Substitutions in a minibinder against an archaeal universal stress protein

The target was a universal stress protein from Candidatus Bathyarchaeota archaeon, possibly a single domain of it. Its binding site combined an exposed strand edge with neighbouring helices and loops. Every structure and every effect on binding described here was computed, not measured.

Target sequence: MFNKITAALDGSESSIKALQYAAHLANQDKAELQIISVIEPLSAAYAGGSTSAYNEVHLEVTKQQYQKIQQEQTTKLTKQYPDLKITTIIREGRPSTEISQAAEDSDLIVIGHRGHGGILSWMLGSVAKQIVDNCTASVLIIKNPDYCNA

Starting minibinder, 67 residues: QRFRIIRFVAYAYDEDGDEDEVGLEATLYSPEDISDEEIRRYERLLFSGAEVFGLDPERLRPRIEER

Here is the predicted structure of the unmutated complex.
Amino acid sequence: MFNKITAALDGSESSIKALQYAAHLANQDKAELQIISVIEPLSAAYAGGSTSAYNEVHLEVTKQQYQKIQQEQTTKLTKQYPDLKITTIIREGRPSTEISQAAEDSDLIVIGHRGHGGILSWMLGSVAKQIVDNCTASVLIIKNPDYCNA
Amino acid sequence: QRFRIIRFVAYAYDEDGDEDEVGLEATLYSPEDISDEEIRRYERLLFSGAEVFGLDPERLRPRIEER
């Protein structure tokens, strides 16, 4: 029986489908659903010489985009599951680190197989193992066949 | 190791009864002490959510594979 589920959302269709599964699971157990989006800071090479000011604009624009995506999804999920308790957070940093930290009090972490910058592709081995080794959360990876040509 | 890797796969098949390769797939990384009852719960939830991917639950054939 789940009490709290964390789902990662980056706006990709894969992450949106995984979020829909997470909401379905949370509704079945009357668990809380936490939606997390993680902003990766720009590298110095990408940002050029004025990295601090450029990064602040990048972080703010990206934060606004994730806020919009999270609001759209929360609105849809609340209509579909009126009693579901949904919280949203946006973190800055390495996705594996920030998701693991945000989900320390969650029973389950749900992620999609693909994401916009590869956030999902690098999580399969190291983050899942770290979470299982160091805490009680399980990791569920949802794979949509339409997005997998392997 | 210190975890179990359990793959839930539901094979979709077409109207002629031919099995497609994969209709729905989820992989669970879980602590070693997950019970068989909990594993069956994940399987049931995977099927009840099949419509999220536009799949007909009646045309899915489930399979649990452990690594």
């Amino acid at each position: 029986m789940f009490n709290k589920i964390t789902a990662a959302l980056d706006g990709s269709e894969s992450s949106i489908k995984a979020l829909q599964y997470a909401a379905h699971l949370a509704n079945q157990d009357k668990a809380e659903l936490q939606i997390i989006s993680v902003i990766e800071p720009l590298s110095a090479a990408y940002a050029g010489g004025s990295t601090s000011a450029y990064n602040e604009v990048h972080l703010e624009v990206t934060k606004q985009q994730y806020q919009k995506i999270q609001q759209e999804q929360t609105t849809k999920l609340t209509k579909q599951y009126p009693d579901l308790k949904i919280t949203t957070i946006i973190r800055e940093g390495r996705p594996s680190t920030e998701i693991s930290q945000a989900a320390e009090d969650s029973d389950l972490i749900v992620i999609g197989h693909r994401g916009h910058g590869g956030i999902l592709s690098w999580m399969l081995g190291s983050v899942a193992k770290q979470i299982v080794d160091n805490c009680t959360a399980s990791v569920l990876i949802i794979k949509n066949p339409d997005y997998c040509n392997a | 190791q210190r975890f179990r890797i359990i793959r839930f796969v539901a094979y979709a098949y077409d109207e002629d009864g031919d099995e497609d390769e994969v209709g729905l797939e989820a992989t669970l990384y879980s602590p070693e002490d997950i019970s068989d009852e909990e594993i069956r719960r994940y399987e049931r939830l995977l099927f009840s959510g099949a419509e999220v991917f536009g799949l007909d639950p009646e045309r899915l054939r489930p399979r649990i594979e452990e690594r």

In the starting model, the binder's third strand paired with the target's strand edge through backbone hydrogen bonds, from binder E25, T27 and Y29 to target K143, I141 and V139. The binder's helix lay along the target helix bearing K17, Y21, H24, L25, Q28 and D29. Each round was built on and compared with the best sequence so far, the working design.

Round 1. With S30→A and L45→R, predicted binding held steady. On the pairing strand, alanine gave up the serine's hydrogen bond to target S138. On the helix, arginine kept the leucine's packing against target L25 and Q28, reached F2, and added hydrogen bonds and a salt bridge to D29. Gains and losses may have cancelled, and the starting sequence remained the working design.

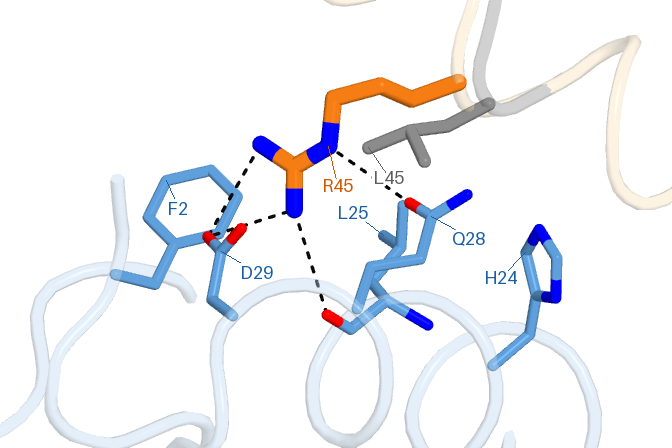
L45→R near target F2, H24, L25, Q28 and D29, with the old side chain gray, the new one orange and target residues blue. In every panel, a dashed line is a polar contact in that particular model; the discussion ignores those that don't recur across predictions.

Round 2. Following Y29→A and L45→I, the binder was predicted to bind less tightly. Binder Y29 had rested against target A128 and I141, and binder L45 against target L25 and Q28. The variant could not be placed reliably, so its contacts were unknown. Losing the tyrosine ring was a plausible cause, though the isoleucine could also have contributed. Both substitutions were dropped.

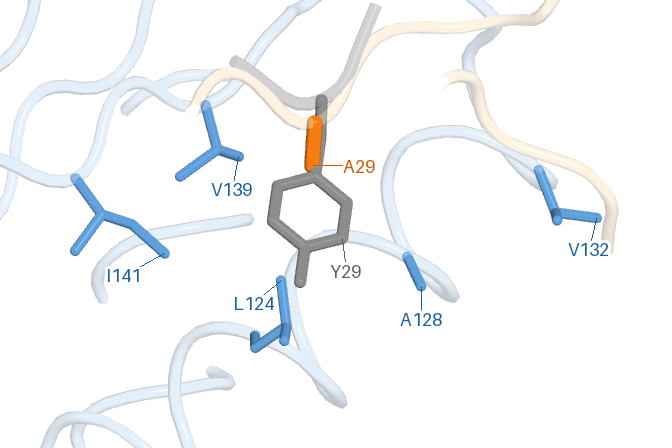
Y29→A beside target A128, V132, V139 and I141.

Round 3. According to the structural model, E21→R, S30→A, L45→R and V52→I increased binding. Binder R45 again paired with target D29, while binder R41 lost that salt bridge. Further along the helix, V52 had contacted target K17, Q20 and Y21, whereas the larger isoleucine lay against Q20 and H24. Binder A30 only grazed target S138, and binder position 21 had no stable contact. Since S30→A and L45→R had been neutral together, the gain probably depended on one or both of the other substitutions. All four entered the working design.

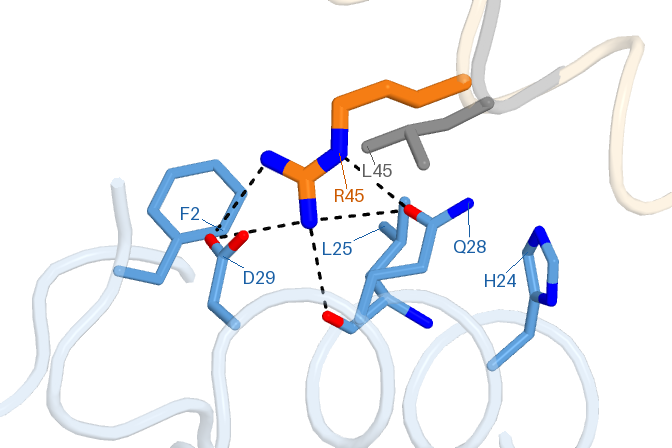
L45→R among target F2, H24, L25, Q28 and D29.

Round 4. With L28→N and F53→Q, predicted binding weakened sharply. Binder L28, on the pairing strand, had covered target L140, and F53, at the helix end, had leaned on target K17 and Y21. No dependable model of the complex emerged. Polar amides were probably poor replacements at these hydrophobic contacts, and neither was kept.

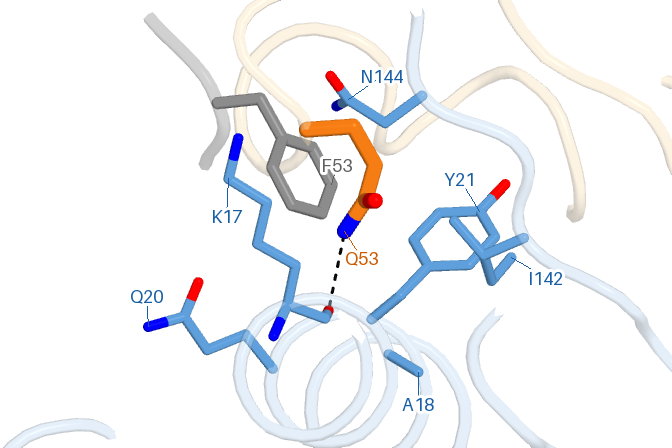
F53→Q near target K17, Y21, I142 and N144.

Round 5. Following Y29→L and S48→Q, the binder was expected to bind about as tightly as the working design, which stayed unchanged. Leucine preserved the backbone bond to target V139 and the packing on A128, but no longer reached G125 or I141. On the helix, glutamine kept the serine's hydrogen bond to target Q28 and lost the one to H24. These losses appeared tolerable here.

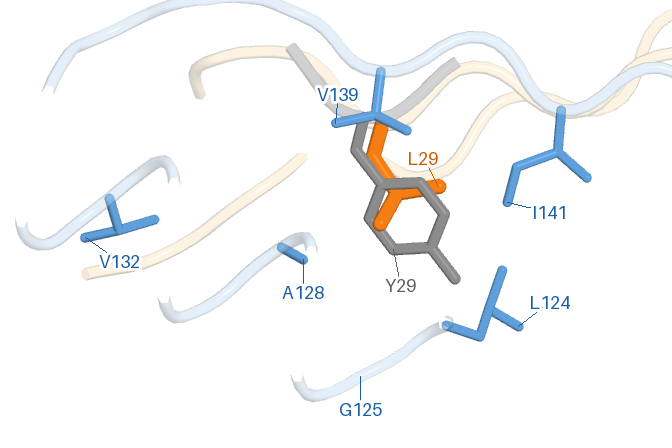
Y29→L beside target G125, A128, V139 and I141.

Round 6. In the model, F3→L and P62→I increased binding, and both were carried forward. Leucine in the binder's opening loop touched target K129 and V132, just as phenylalanine had. Position 62, in the fourth strand, stayed off the interface, and binder R45 lost hydrogen bonds to target L25 and Q28. The contacts did not explain the gain.

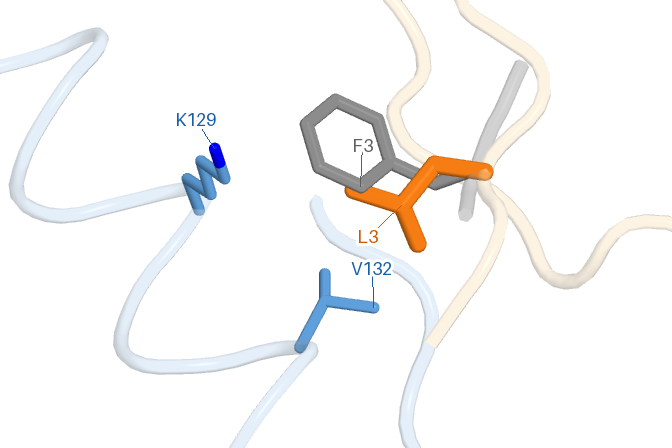
F3→L next to target K129 and V132.

Round 7. With D20→L and R67→Q, computed binding fell steeply, and the pair was discarded. Neither position, in the second strand and at the chain's end, engaged the target before or after. Elsewhere, binder V22 left target P145, binder G49 lost a backbone hydrogen bond to target H24, and binder F53 reached target N144. The effect was presumably indirect.

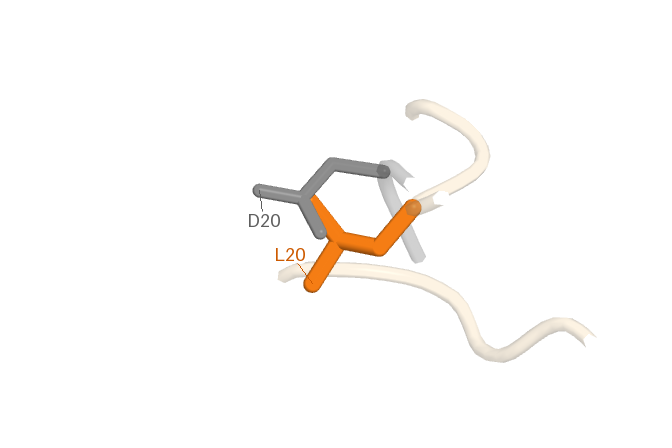
D20→L, with no target residue close enough to draw.

Round 8. Following A12→I and E51→D, the binder was predicted to bind much less tightly. Neither the first-strand nor the helix position held a lasting target contact, but binder I52 lost packing it had by then on target Y21. Aspartate favours helices less than glutamate does and might have unsettled its neighbour, although the bulkier I12 could not be excluded. Neither was retained.

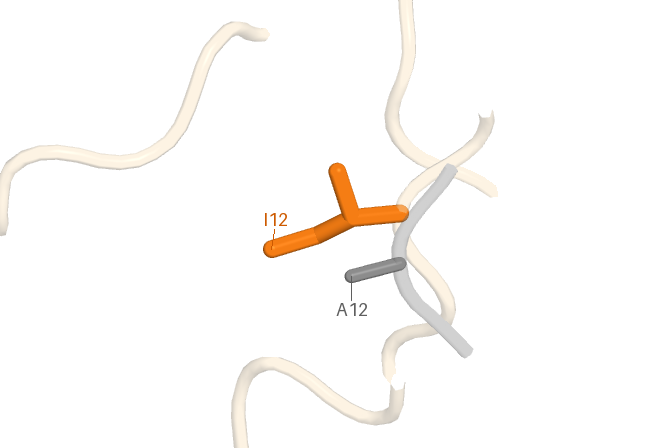
A12→I, with no target residue within drawing range.

Round 9. According to the model, D20→L and E66→D greatly decreased binding, and both were rejected. These strand positions stayed clear of the target, and the contacts offered no explanation. D20→L had now appeared in two large losses, which made it a suspect, but only ever with a partner.

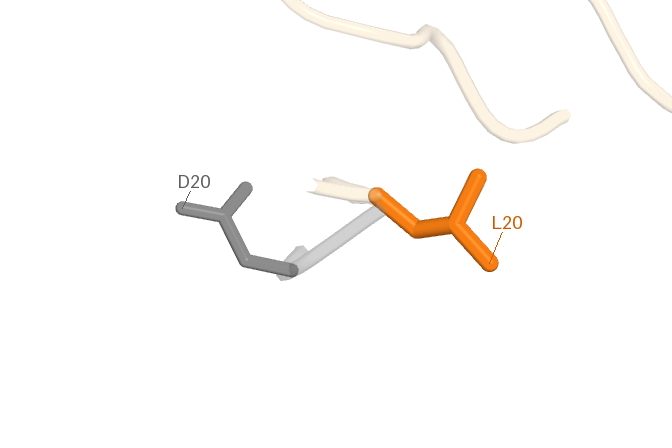
D20→L, with no target residue near enough to show.

Round 10. With I34→L and E51→D, predicted binding weakened. Neither the loop residue nor the helix residue contacted the target consistently. Binder A26 and L46 gained packing on target L140, while binder R45 lost its backbone bond to target Y21 and its packing on L25. As in round 8, E51→D accompanied lost helix contacts, which suggested a role without proving one. The working design stood.

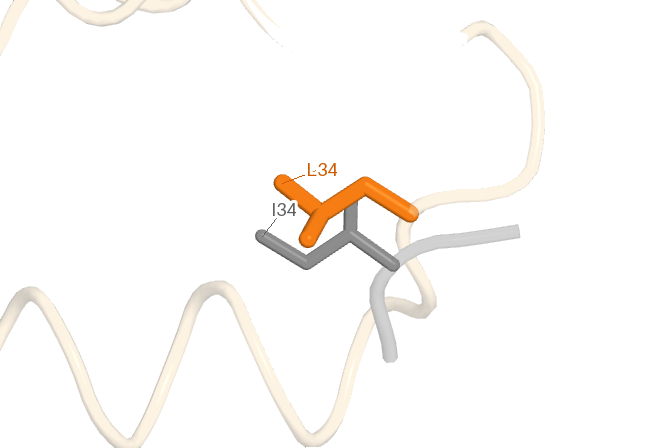
I34→L, with no target residue close enough to appear.

Round 11. Following L24→Y and L28→F, the binder was expected to bind far less tightly. Loop residue L24 had packed against target N144, whereas tyrosine only brushed Y21, K143 and P145. Phenylalanine at binder position 28 met target S138 instead of L140. The rings probably fitted these spaces less well than the leucines, and both were dropped.

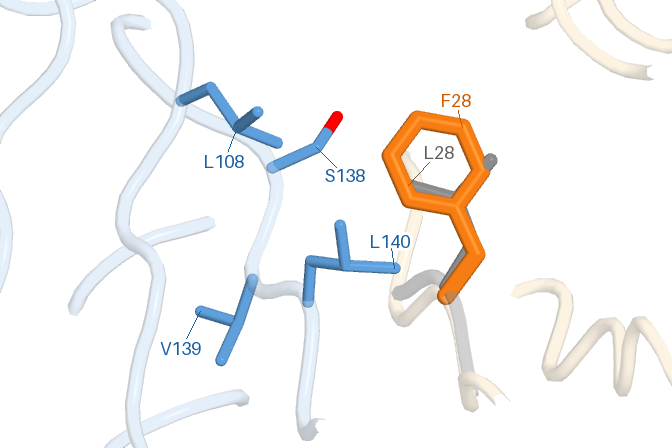
L28→F near target L108, S138, V139 and L140.

Round 12. According to the structural model, V9→I and F47→K increased binding, and both joined the working design. Neither position, in the first strand and the helix, had a stable target contact. However, binder A26 and Y42 settled onto target L140, and binder L24 replaced V22 against target P145, while binder R45 and S48 lost contacts with target F2 and Q28, respectively. Altered packing within the binder may have seated it better.

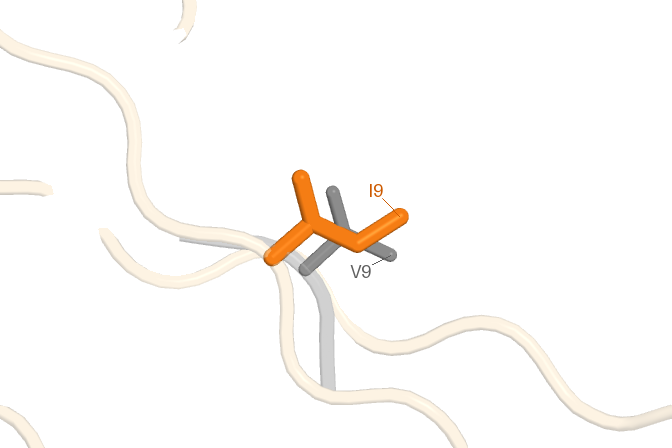
V9→I, with no target residue near enough to draw.

Round 13. With Q1→I, L28→V, R41→M and L55→I, modelled binding weakened greatly. Binder I1 and M41 gained packing on target D133 and F2, respectively, and loop position 55 lost a faint contact with target P145. The shorter V28 merely skimmed target L140, and the contacts gained in round 12 disappeared. Uncovering L140 may have outweighed the new packing. None of the four was kept.

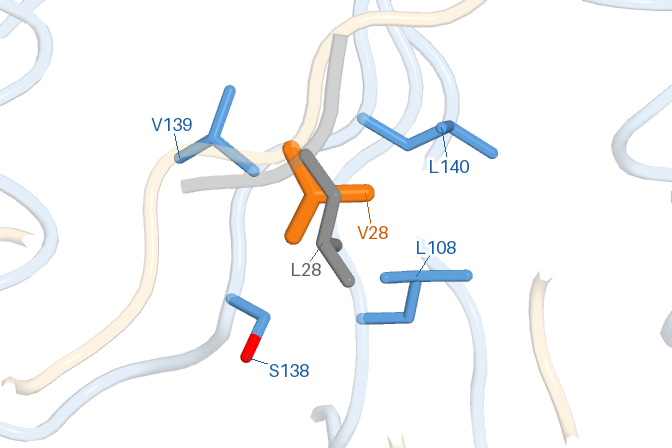
L28→V beside target L108, S138, V139 and L140.

Round 14. Following R41→E and F53→H, the binder was predicted to bind much less tightly. Glutamate sat more firmly against target M1 than arginine had. Binder F53 had nestled among target K17, Y21, I142, N144 and P145, where histidine made only glancing contacts, and the round 12 contacts were again lost. A smaller, more polar ring probably filled this pocket poorly. The pair was discarded.

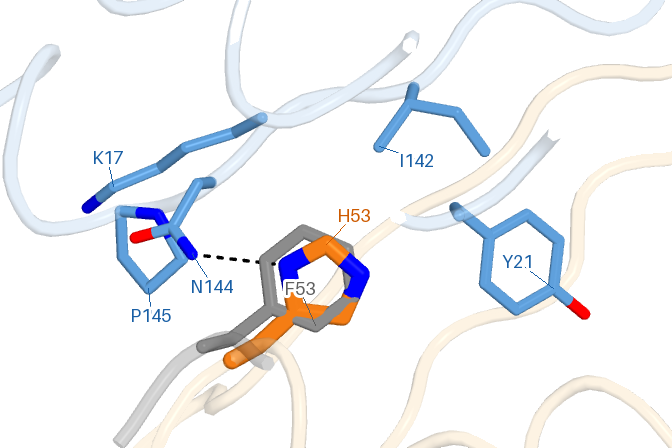
F53→H among target K17, Y21, I142, N144 and P145.

Round 15. In the model, L3→R and R45→V decreased binding, and neither was adopted. Binder R3 kept the packing on target V132 and added hydrogen bonds to the backbone of C135 and A137. Valine lay against target Y21 and L25 but lost the arginine's polar bonds to Y21, Q28 and D29. That loss, along with the round 12 contacts, may have exceeded what the loop gained.

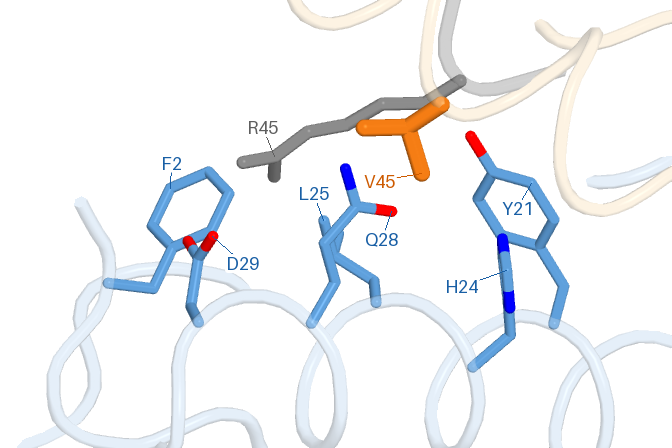
R45→V near target Y21, L25, Q28 and D29.

Round 16. With L3→Y, L28→M, R41→K and F53→L, predicted binding dropped sharply. Binder position 3 shifted from target V132 to K129, position 28 shifted from target L140 to S138, and position 41 lost its slight touch on target M1. Binder L53 retained only target Y21 from the phenylalanine's pocket. Hydrophobic character without matching shape seemed insufficient, though no single substitution could be blamed. All were dropped.

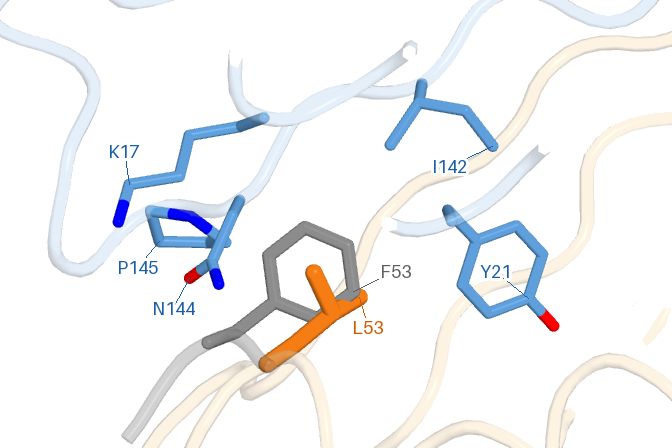
F53→L beside target K17, Y21, I142, N144 and P145.

Round 17. Following Y29→L and L46→A, the binder was expected to bind far less tightly. Binder L29 kept contact with target V139 and I141 but left A128. On the helix, alanine kept the backbone bond to target Y21 but lost the leucine's packing against it. Y29→L had been tolerated in round 5, so L46→A was the likelier cause, although the partner and background differed. Neither was kept.

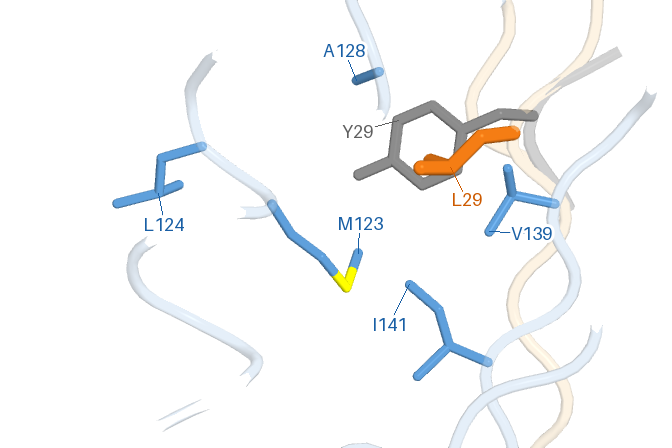
Y29→L near target A128, V139 and I141.

The best design overall came from round 12 and carried F3→L, V9→I, E21→R, S30→A, L45→R, F47→K, V52→I and P62→I. It was predicted to bind far better than the start, with a confidently modelled interface.

Final sequence: QRLRIIRFIAYAYDEDGDEDRVGLEATLYAPEDISDEEIRRYERRLKSGAEIFGLDPERLRIRIEER

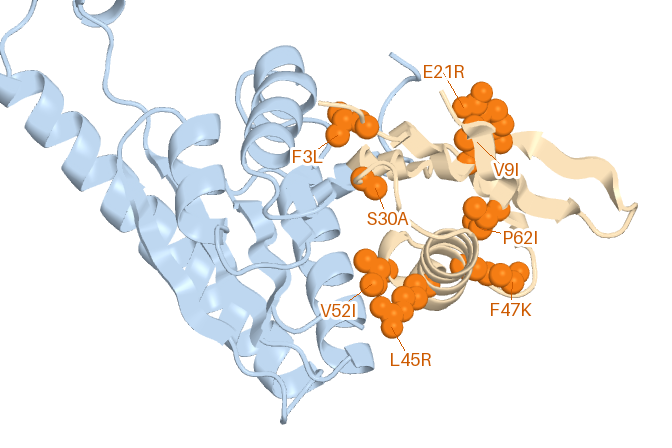
The final complex, with the target pale blue, the binder pale orange and side chains that differ from the start as orange spheres.

The predictions favoured a binder that paired its backbone at positions 25, 27 and 29 with the target's strand edge and covered target L140 with A26, L28 and Y42. Along the helix, they favoured leucine at 46 against target Y21, isoleucine at 52 against target Q20, Y21 and H24, and phenylalanine at 53 in the pocket between target Y21 and I142. Arginine at 45 suited the boundary between hydrophobic L25 and acidic D29 on the target. Sizeable hydrophobic side chains at binder positions 3 and 29 covered target V132 and A128.

The predictions disfavoured every variant that replaced binder L28 or F53, even with another hydrophobic residue, as well as those with alanine at 29 or 46 or a β-branched residue at 45. Variants carrying D20→L or E51→D also fared poorly, so positions off the interface could not be assumed free to change. Because substitutions always came in groups, each preference for a single position remained an inference.